The target is bacterial S-adenosylmethionine decarboxylase: MKSRHKLKNTYGYELILDLHGCDVLTFNRDSLKAFFKELCAEIKMTRCDLHFWDDVGVDPEEQQTSPHTKGTSAVQFILTSTIVIHTLDLLGAVYINIFSCKEYDKDKAEELTKAWFKAKECRSHFIERI

The starting antibody Fv, with its heavy chain (HC) and light chain (LC) each numbered sequentially: VH: QVQLQESGPGLVKPSETLSLTCTVSGFSLSDYPWHWVRQAPGKGLEWLGVIIFSGTTVYNTPFTSRLTISVDTSKNQFSLKLSSVTAADTAVYYCARMQNIYNTHWGQGTLVTVSS VL: EIVLTQSPDFQSVTPKEKVTITCRASQSVRSYLHWYQQKPDQSPKLLIKHATRLESGIPSRFSGSGSGTDFTLTINSLEAEDAATYYCQQFISYEWTFGQGTKLEIK

Backbone model:
């Protein structure tokens, strides 16, 4: 609460991670809720509302069938922006955006995320938002 | 109409490399996971490995040191190479793709015999 | 690795009997499970998809049930042509596994 960002032409930062070869056992609401708790503790972000989108409670005829869409998706609002995740059961893949106006340790975020989902491969980009 | 067709030599000598190609029509290789499966005579089905559209390959543990799966998107083909073969590698080899939770497409299968 | 264990390994059955084959997964595969039929000297044929859906062209005497870890293939009123080996397959992840097979013979 006491730190101030220096004035510069940057609103914030976004870490974009593409994870492959993941452990599909980690692709569920309980796992994602625990993941957000640990991630936000590690990078010092305050969690707000958490919303899921998946096939839990959805009639079979209305459920997702494609490898590109079938999985567990979530938005974790944080005080300083959002974390969005998509886990894809049939691909064993995770796509996550960690966006915050507050600086954070992207290396810690990446390492925790890879470890949590047991990813064999990770592609990352870290971008400034203006 | 999706079609998968395996091709390659039906006979391979021990210690050499088994090489097969799956030609795909009706779909792009860049869209869906692509698998190889085999069945030795009188035995069950054995999953060999997969390549997904990120280029990531995952092999069944016994084959990690011998198996290579690759893709050529310009020819809409994906390939299997299995090195250092023995008679135990004699099998019918299938390529397969999962379109969605209801539709899995299989090739016709091709017998590869490993013999002197 | 998700292990699929079928039961029984082998069964000799009389025509017109009801036959039940089970597939047990070592951990939940939700409903990501297929059943295949393979007759001697033939390629495997998809029978039941996504645990319960009958593949096109498969006789209605075949049905599938279950989810999670316990799955059942049922043949109501067995026909002589149903003599075959039956396999379950999980596909919850890109790492597929197959059951060891259940061979049915006609008495």
């Amino acid at each position: 609460m006491k730190s101030r960002h220096k004035l510069k032409n940057t609103y914030g930062y976004e870490l974009i991670l593409d994870l492959h070869g993941c452990d599909v056992l980690t692709f569920n609401r309980d796992s994602l809720k625990a993941f957000f708790k640990e991630l936000c503790a590690e990078i010092k972000m305050t969690r707000c509302d958490l919303h899921f989108w998946d096939d839990v409670g959805v009639d079979p005829e209305e459920q997702q069938t494609s490898p590109h869409t079938k999985g567990t998706s979530a938005v974790q609002f944080i005080l300083t922006s959002t974390i969005v995740i998509h886990t894809l059961d049939l691909l064993g893949a995770v796509y996550i955006n960690i966006f915050s106006c507050k600086e954070y340790d992207k290396d810690k975020a990446e390492e925790l995320t890879k470890a949590w989902f047991k990813a064999k491969e990770c592609r990352s980009h870290f971008i400034e938002r203006i | 109409q999706v079609q998968l067709q395996e091709s390659g030599p039906g006979l391979v000598k021990p210690s050499e490399t088994l090489s097969l190609t799956c030609t795909v029509s009706g779909f792009s290789l860049s869209d869906y996971p692509w698998h190889w499966v085999r069945q030795a005579p009188g035995k069950g089905l054995e999953w060999l490995g997969v390549i997904i559209f990120s280029g990531t390959t995952v092999y069944n543990t016994p084959f990690t040191s011998r198996l290579t799966i690759s893709v050529d998107t310009s020819k809409n083909q994906f390939s299997l190479k299995l090195s250092s073969v023995t008679a135990a590698d004699t099998a019918v080899y299938y390529c397969a793709r999962m379109q969605n939770i209801y539709n899995t497409h299989w090739g016709q299968g091709t017998l590869v015999t490993v013999s002197s | 690795e998700i292990v699929l264990t079928q039961s029984p390994d082998f069964q000799s059955v009389t025509p017109k009997e009801k036959v039940t084959i089970t597939c047990r997964a070592s951990q939940s595969v939700r409903s990501y499970l297929h059943w295949y039929q393979q007759k001697p000297d033939q390629s495997p044929k998809l029978l039941i998809k996504h645990a319960t859906r009958l593949e096109s062209g498969i006789p209605s005497r075949f049905s599938g049930s279950g989810s999670g870890t316990d799955f059942t293939l049922t043949i109501n009123s067995l026909e002589a042509e149903d003599a075959a080996t039956y396999y379950c397959q999980q596909f919850i992840s890109y790492e597929w596994t197959f059951g060891q097979g259940t061979k049915l013979e006609i008495k």

Every structure here is modeled, and every verdict on binding is a prediction from the modeled interface, not a measurement.

Problem: What does HC V58Y do in CDR-H2?

Solution: It ranks higher and becomes the current lead. Valine makes no lasting contact, while the longer tyrosine rests against target G21 and hydrogen-bonds to its backbone. That reach probably helps, though other contacts shift too: LC R53 gains a salt bridge to target E61, and hydrogen bonds from HC T56 to target E121 and LC Y94 to target G21 disappear.

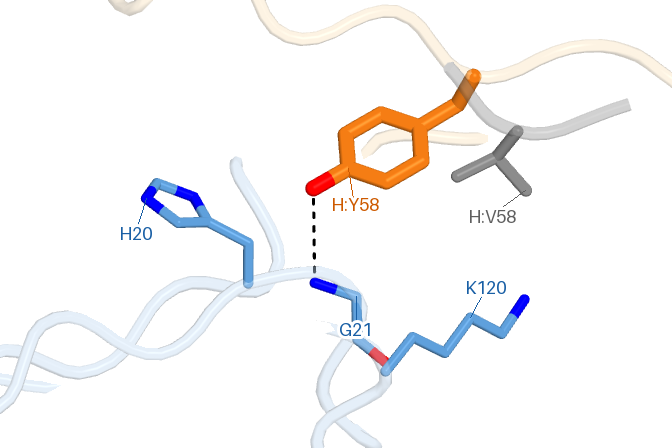
HC V58Y near target H20, G21 and K120, with the old side chain gray, the new one orange and target residues blue. Each close-up shows one of several predicted models, with close polar atoms joined by dashes; the text counts only contacts that most of the models share.

Problem: Can lysine replace a CDR-L3 tyrosine, as LC Y94K?

Solution: The swap is computed to be strongly unfavorable. Tyrosine lies against target G21, L91 and G92 and hydrogen-bonds to target K120. The variant cannot be placed reliably, but losing the ring and putting a positive charge near another lysine are plausible costs.

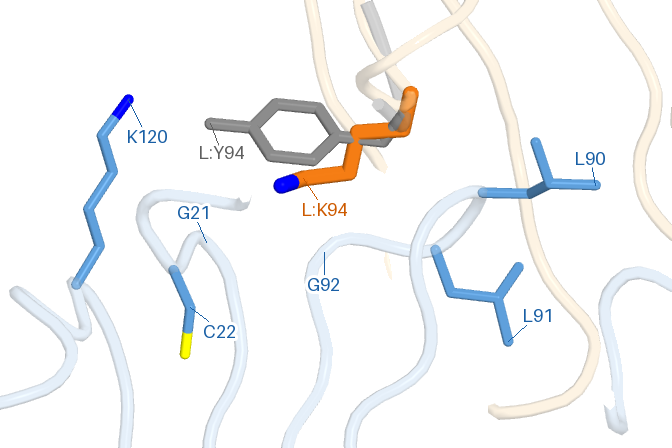
LC Y94K overlaid on the earlier pose, near target G21, L91, G92 and K120.

Problem: How do HC I101Y and LC S93I fare together?

Solution: Far lower than the current lead is where they rank. In CDR-H3, I101 nestles among target T65, K70 and L90, while S93 in CDR-L3 only grazes the target. Bulkier residues may crowd the site, but the pose is uncertain and neither swap can be singled out.

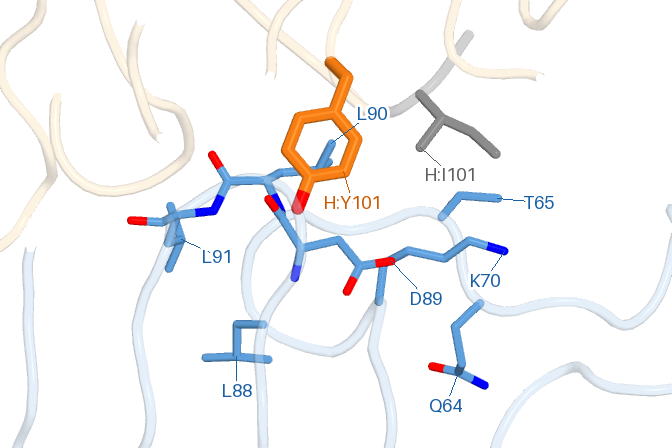
HC I101Y overlaid on the earlier pose, near target T65, K70 and L90.

Problem: What happens with LC R53N in CDR-L2?

Solution: The ranking is essentially unchanged, and arginine stays. Asparagine gives up the salt bridge to target E61 without finding another partner, suggesting that this charge pair adds little.

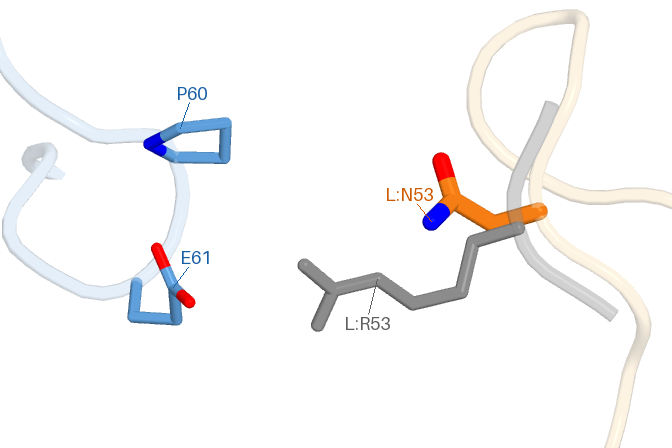
LC R53N beside target P60 and E61.

Problem: What about pairing HC P33A with HC I52T?

Solution: This design ranks much lower. P33 in CDR-H1 sits against target P67, and I52 in CDR-H2 brushes target H20 and L91. Both swaps trim nonpolar surface, which may matter, though no dependable pose emerges to show it.

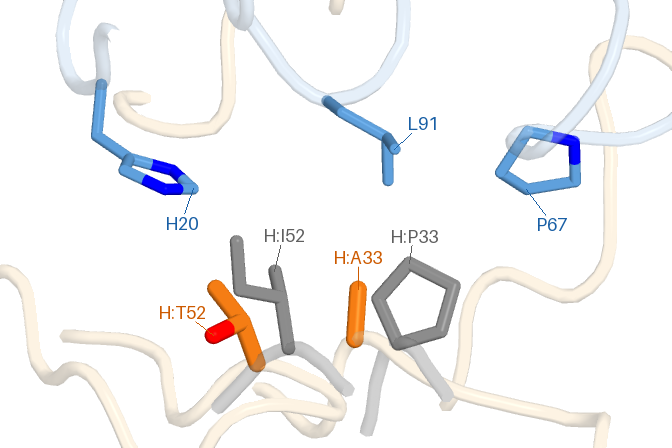
HC P33A and I52T with target H20, P67 and L91.

Problem: How does HC I52D do by itself?

Solution: It is computed to be highly unfavorable, with no trustworthy pose. Although isoleucine touches target H20 and L91 only lightly, aspartate would bring a charge beside that leucine, where shedding water is probably costly.

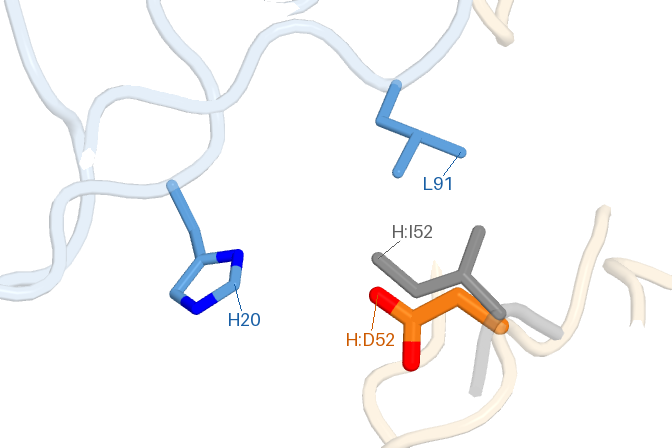
HC I52D overlaid on the earlier pose, near target H20 and L91.

Problem: What comes of combining LC R30F and LC I92K?

Solution: The pair ranks far lower. R30 in CDR-L1 forms a salt bridge with target D89 and a hydrogen bond to the target F27 backbone, and I92 in CDR-L3 meets target V24. Phenylalanine cannot supply those polar bonds, and lysine is a poor match for valine. Either could be responsible, and the new pose is unresolved.

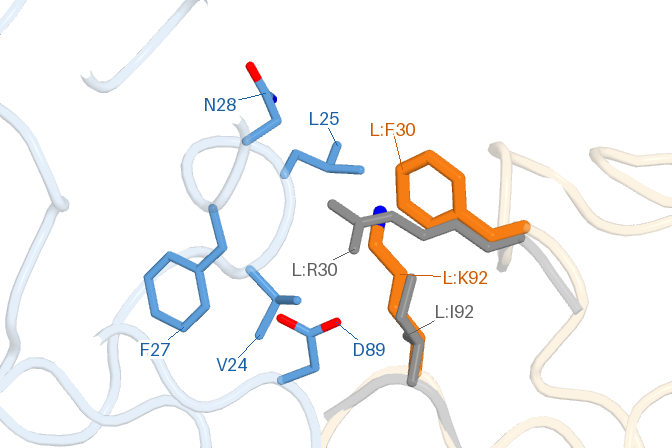
LC R30F and I92K overlaid on the earlier pose, near target V24, F27 and D89.

Problem: Where do HC T56L and HC Q99E take the design?

Solution: It ranks far higher, and both swaps join the current lead. In CDR-H2, threonine only skims target E121, whereas leucine settles against target H20. In CDR-H3, residue 99 grazes target P67 before and after. HC I52 also closes onto target L91, while HC F53 loosens from target H68 and L91, and LC Y32 from target L90. Leucine covering the histidine ring is a tempting explanation, but neither swap is tested alone.

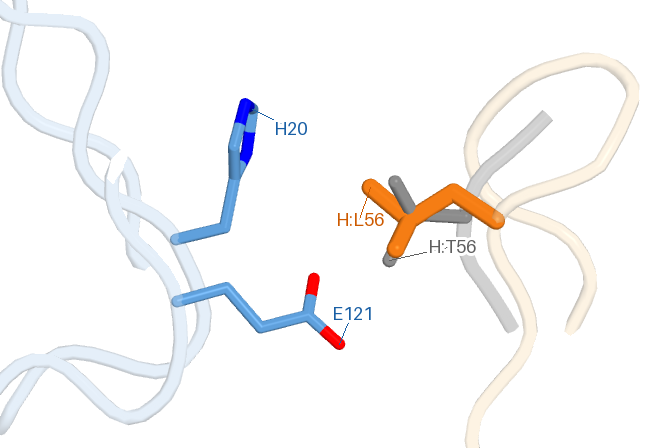
HC T56L with target H20 and E121.

Problem: Can CDR-H2 trade its aromatics through HC F53V and HC Y58Q?

Solution: The trade is computed to be very unfavorable. Valine loses the phenylalanine's faint contacts, and glutamine merely brushes target K120 where tyrosine held target G21. New hydrogen bonds elsewhere do not compensate. The tyrosine looks like the greater loss, though the pair cannot establish that.

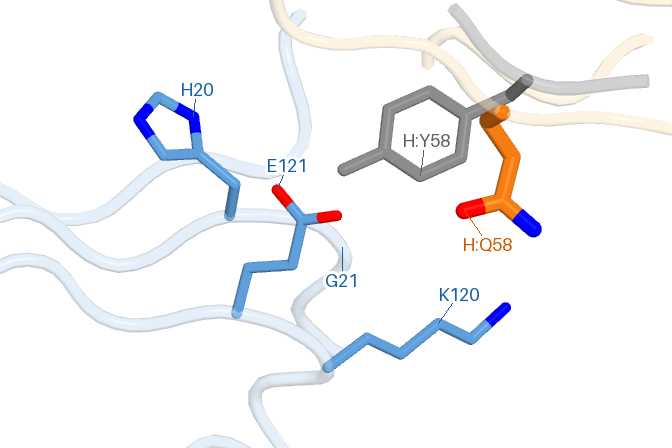
HC Y58Q near target G21 and K120.

Problem: What is the effect of HC P33M with HC F53I?

Solution: The design ranks higher and takes over as the current lead. Proline rests on target P67, while the long, flexible methionine also reaches target L90 and L91. HC I53 has no stable partner. Elsewhere, HC I101 gains contact with target K70, LC S93 hydrogen-bonds to the target D89 backbone, and LC E95 loses its salt bridge to target K120. Fuller coverage of the leucines may explain the gain, which belongs to the pair.

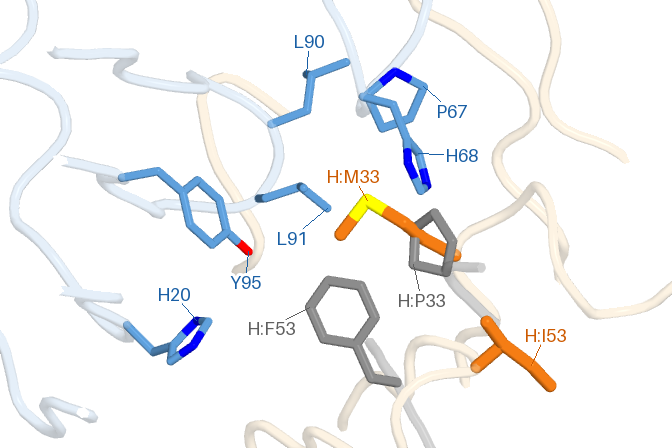
HC P33M and F53I near target P67, H68, L90 and L91.

Problem: How does HC N100Q combine with LC Y32E?

Solution: The combination ranks lower. In CDR-H3, asparagine fits against target T65, which glutamine only skims. In CDR-L1, tyrosine lies across target K70, D89 and L90 and hydrogen-bonds to that aspartate. Glutamate exchanges all this for a salt bridge to target K70, and LC F91 also slips off target L90. The contacts do not reveal which swap is responsible.

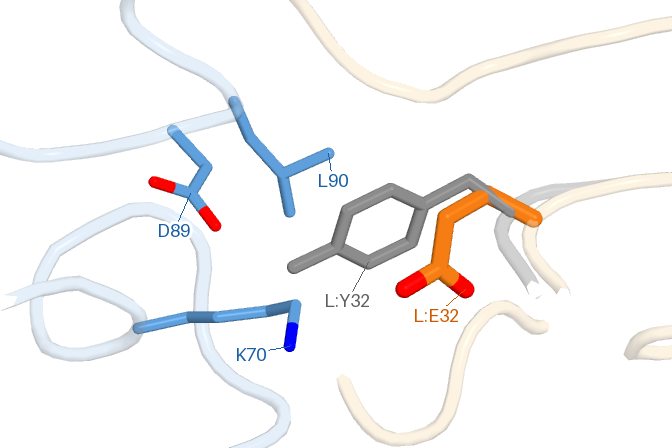
LC Y32E with target K70, D89 and L90.

Problem: Does the nonpolar swap HC N100L suit CDR-H3?

Solution: It is computed to be sharply unfavorable. Leucine is close to asparagine in shape, so the spot beside target T65 may prefer a polar amide. Without a reliable pose, that remains a guess.

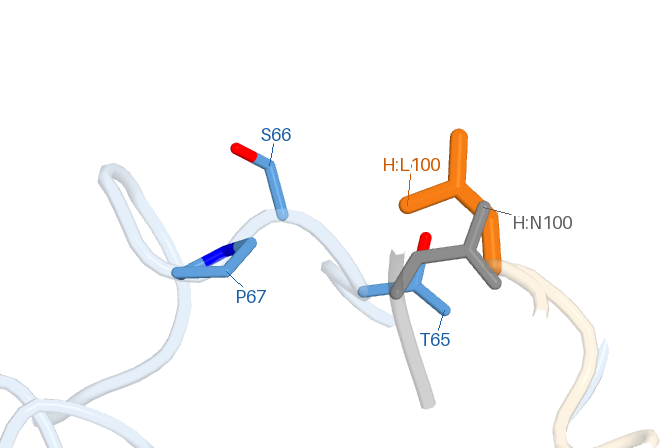
HC N100L near target T65, S66 and P67.

Problem: And HC N100Q alone?

Solution: It ranks far lower. Glutamine still meets target T65, and although HC I101 loses touch with target K70, the contacts hardly explain so large a drop. Length may matter as well as polarity. The milder fall when LC Y32E is present also cautions against blaming that swap.

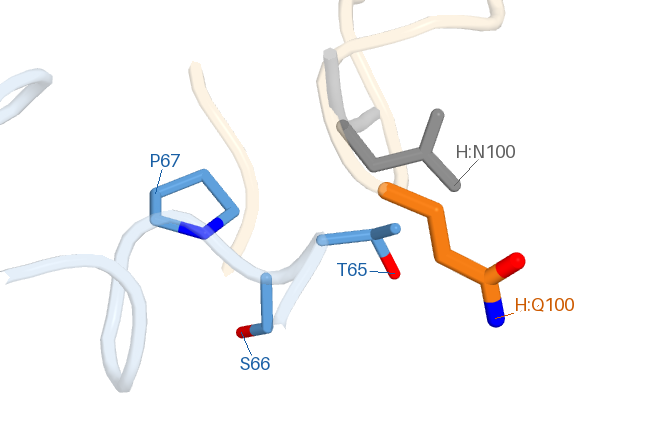
HC N100Q near target T65, S66 and P67.

Problem: What does the polar swap HC I101N do next door?

Solution: The change is computed to be strongly unfavorable. A backbone hydrogen bond to target T65 survives, but isoleucine's packing against target T65, K70 and L90 is gone. HC M98 also leaves target L90, and HC N100 shifts from target T65 to S66. Isoleucine's shape and nonpolar surface probably help seat the loop.

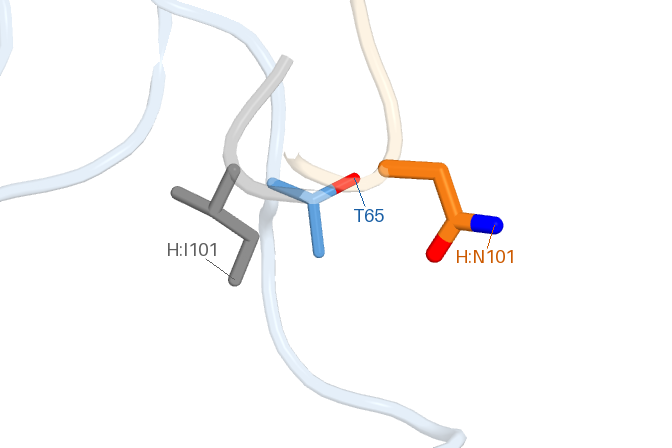
HC I101N beside target T65, with the old binder overlaid on the new pose.

The best design overall ranks far higher than the start, has a confidently modeled interface, and carries HC P33M, F53I, T56L, V58Y and Q99E: VH: QVQLQESGPGLVKPSETLSLTCTVSGFSLSDYMWHWVRQAPGKGLEWLGVIIISGLTYYNTPFTSRLTISVDTSKNQFSLKLSSVTAADTAVYYCARMENIYNTHWGQGTLVTVSS VL: EIVLTQSPDFQSVTPKEKVTITCRASQSVRSYLHWYQQKPDQSPKLLIKHATRLESGIPSRFSGSGSGTDFTLTINSLEAEDAATYYCQQFISYEWTFGQGTKLEIK

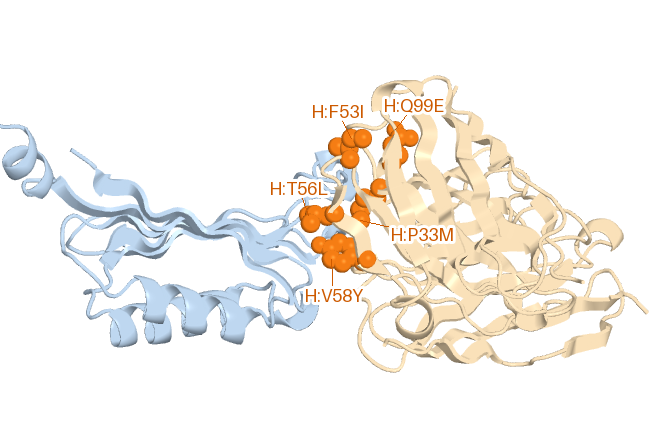
The final complex, with the target pale blue, the binder pale orange and side chains that differ from the start as orange spheres.

The predictions favor nonpolar cover over target L90 and L91, supplied by HC M33, I52, M98 and I101 together with LC F91 and Y94. Around target H20 and G21, the higher-ranked designs carry leucine at HC 56 and a tyrosine at HC 58 that reaches the backbone. Beside target T65, they keep a compact asparagine at HC 100 and isoleucine at HC 101. They also retain LC R30 and Y32 as polar partners for target D89, and LC I92 against target V24, though none of these is changed alone. The salt bridge from LC R53 appears optional.

The swaps to avoid, by these predictions, are aspartate at HC 52, lysine at LC 94, a longer or greasier residue at HC 100, and a polar replacement at HC 101.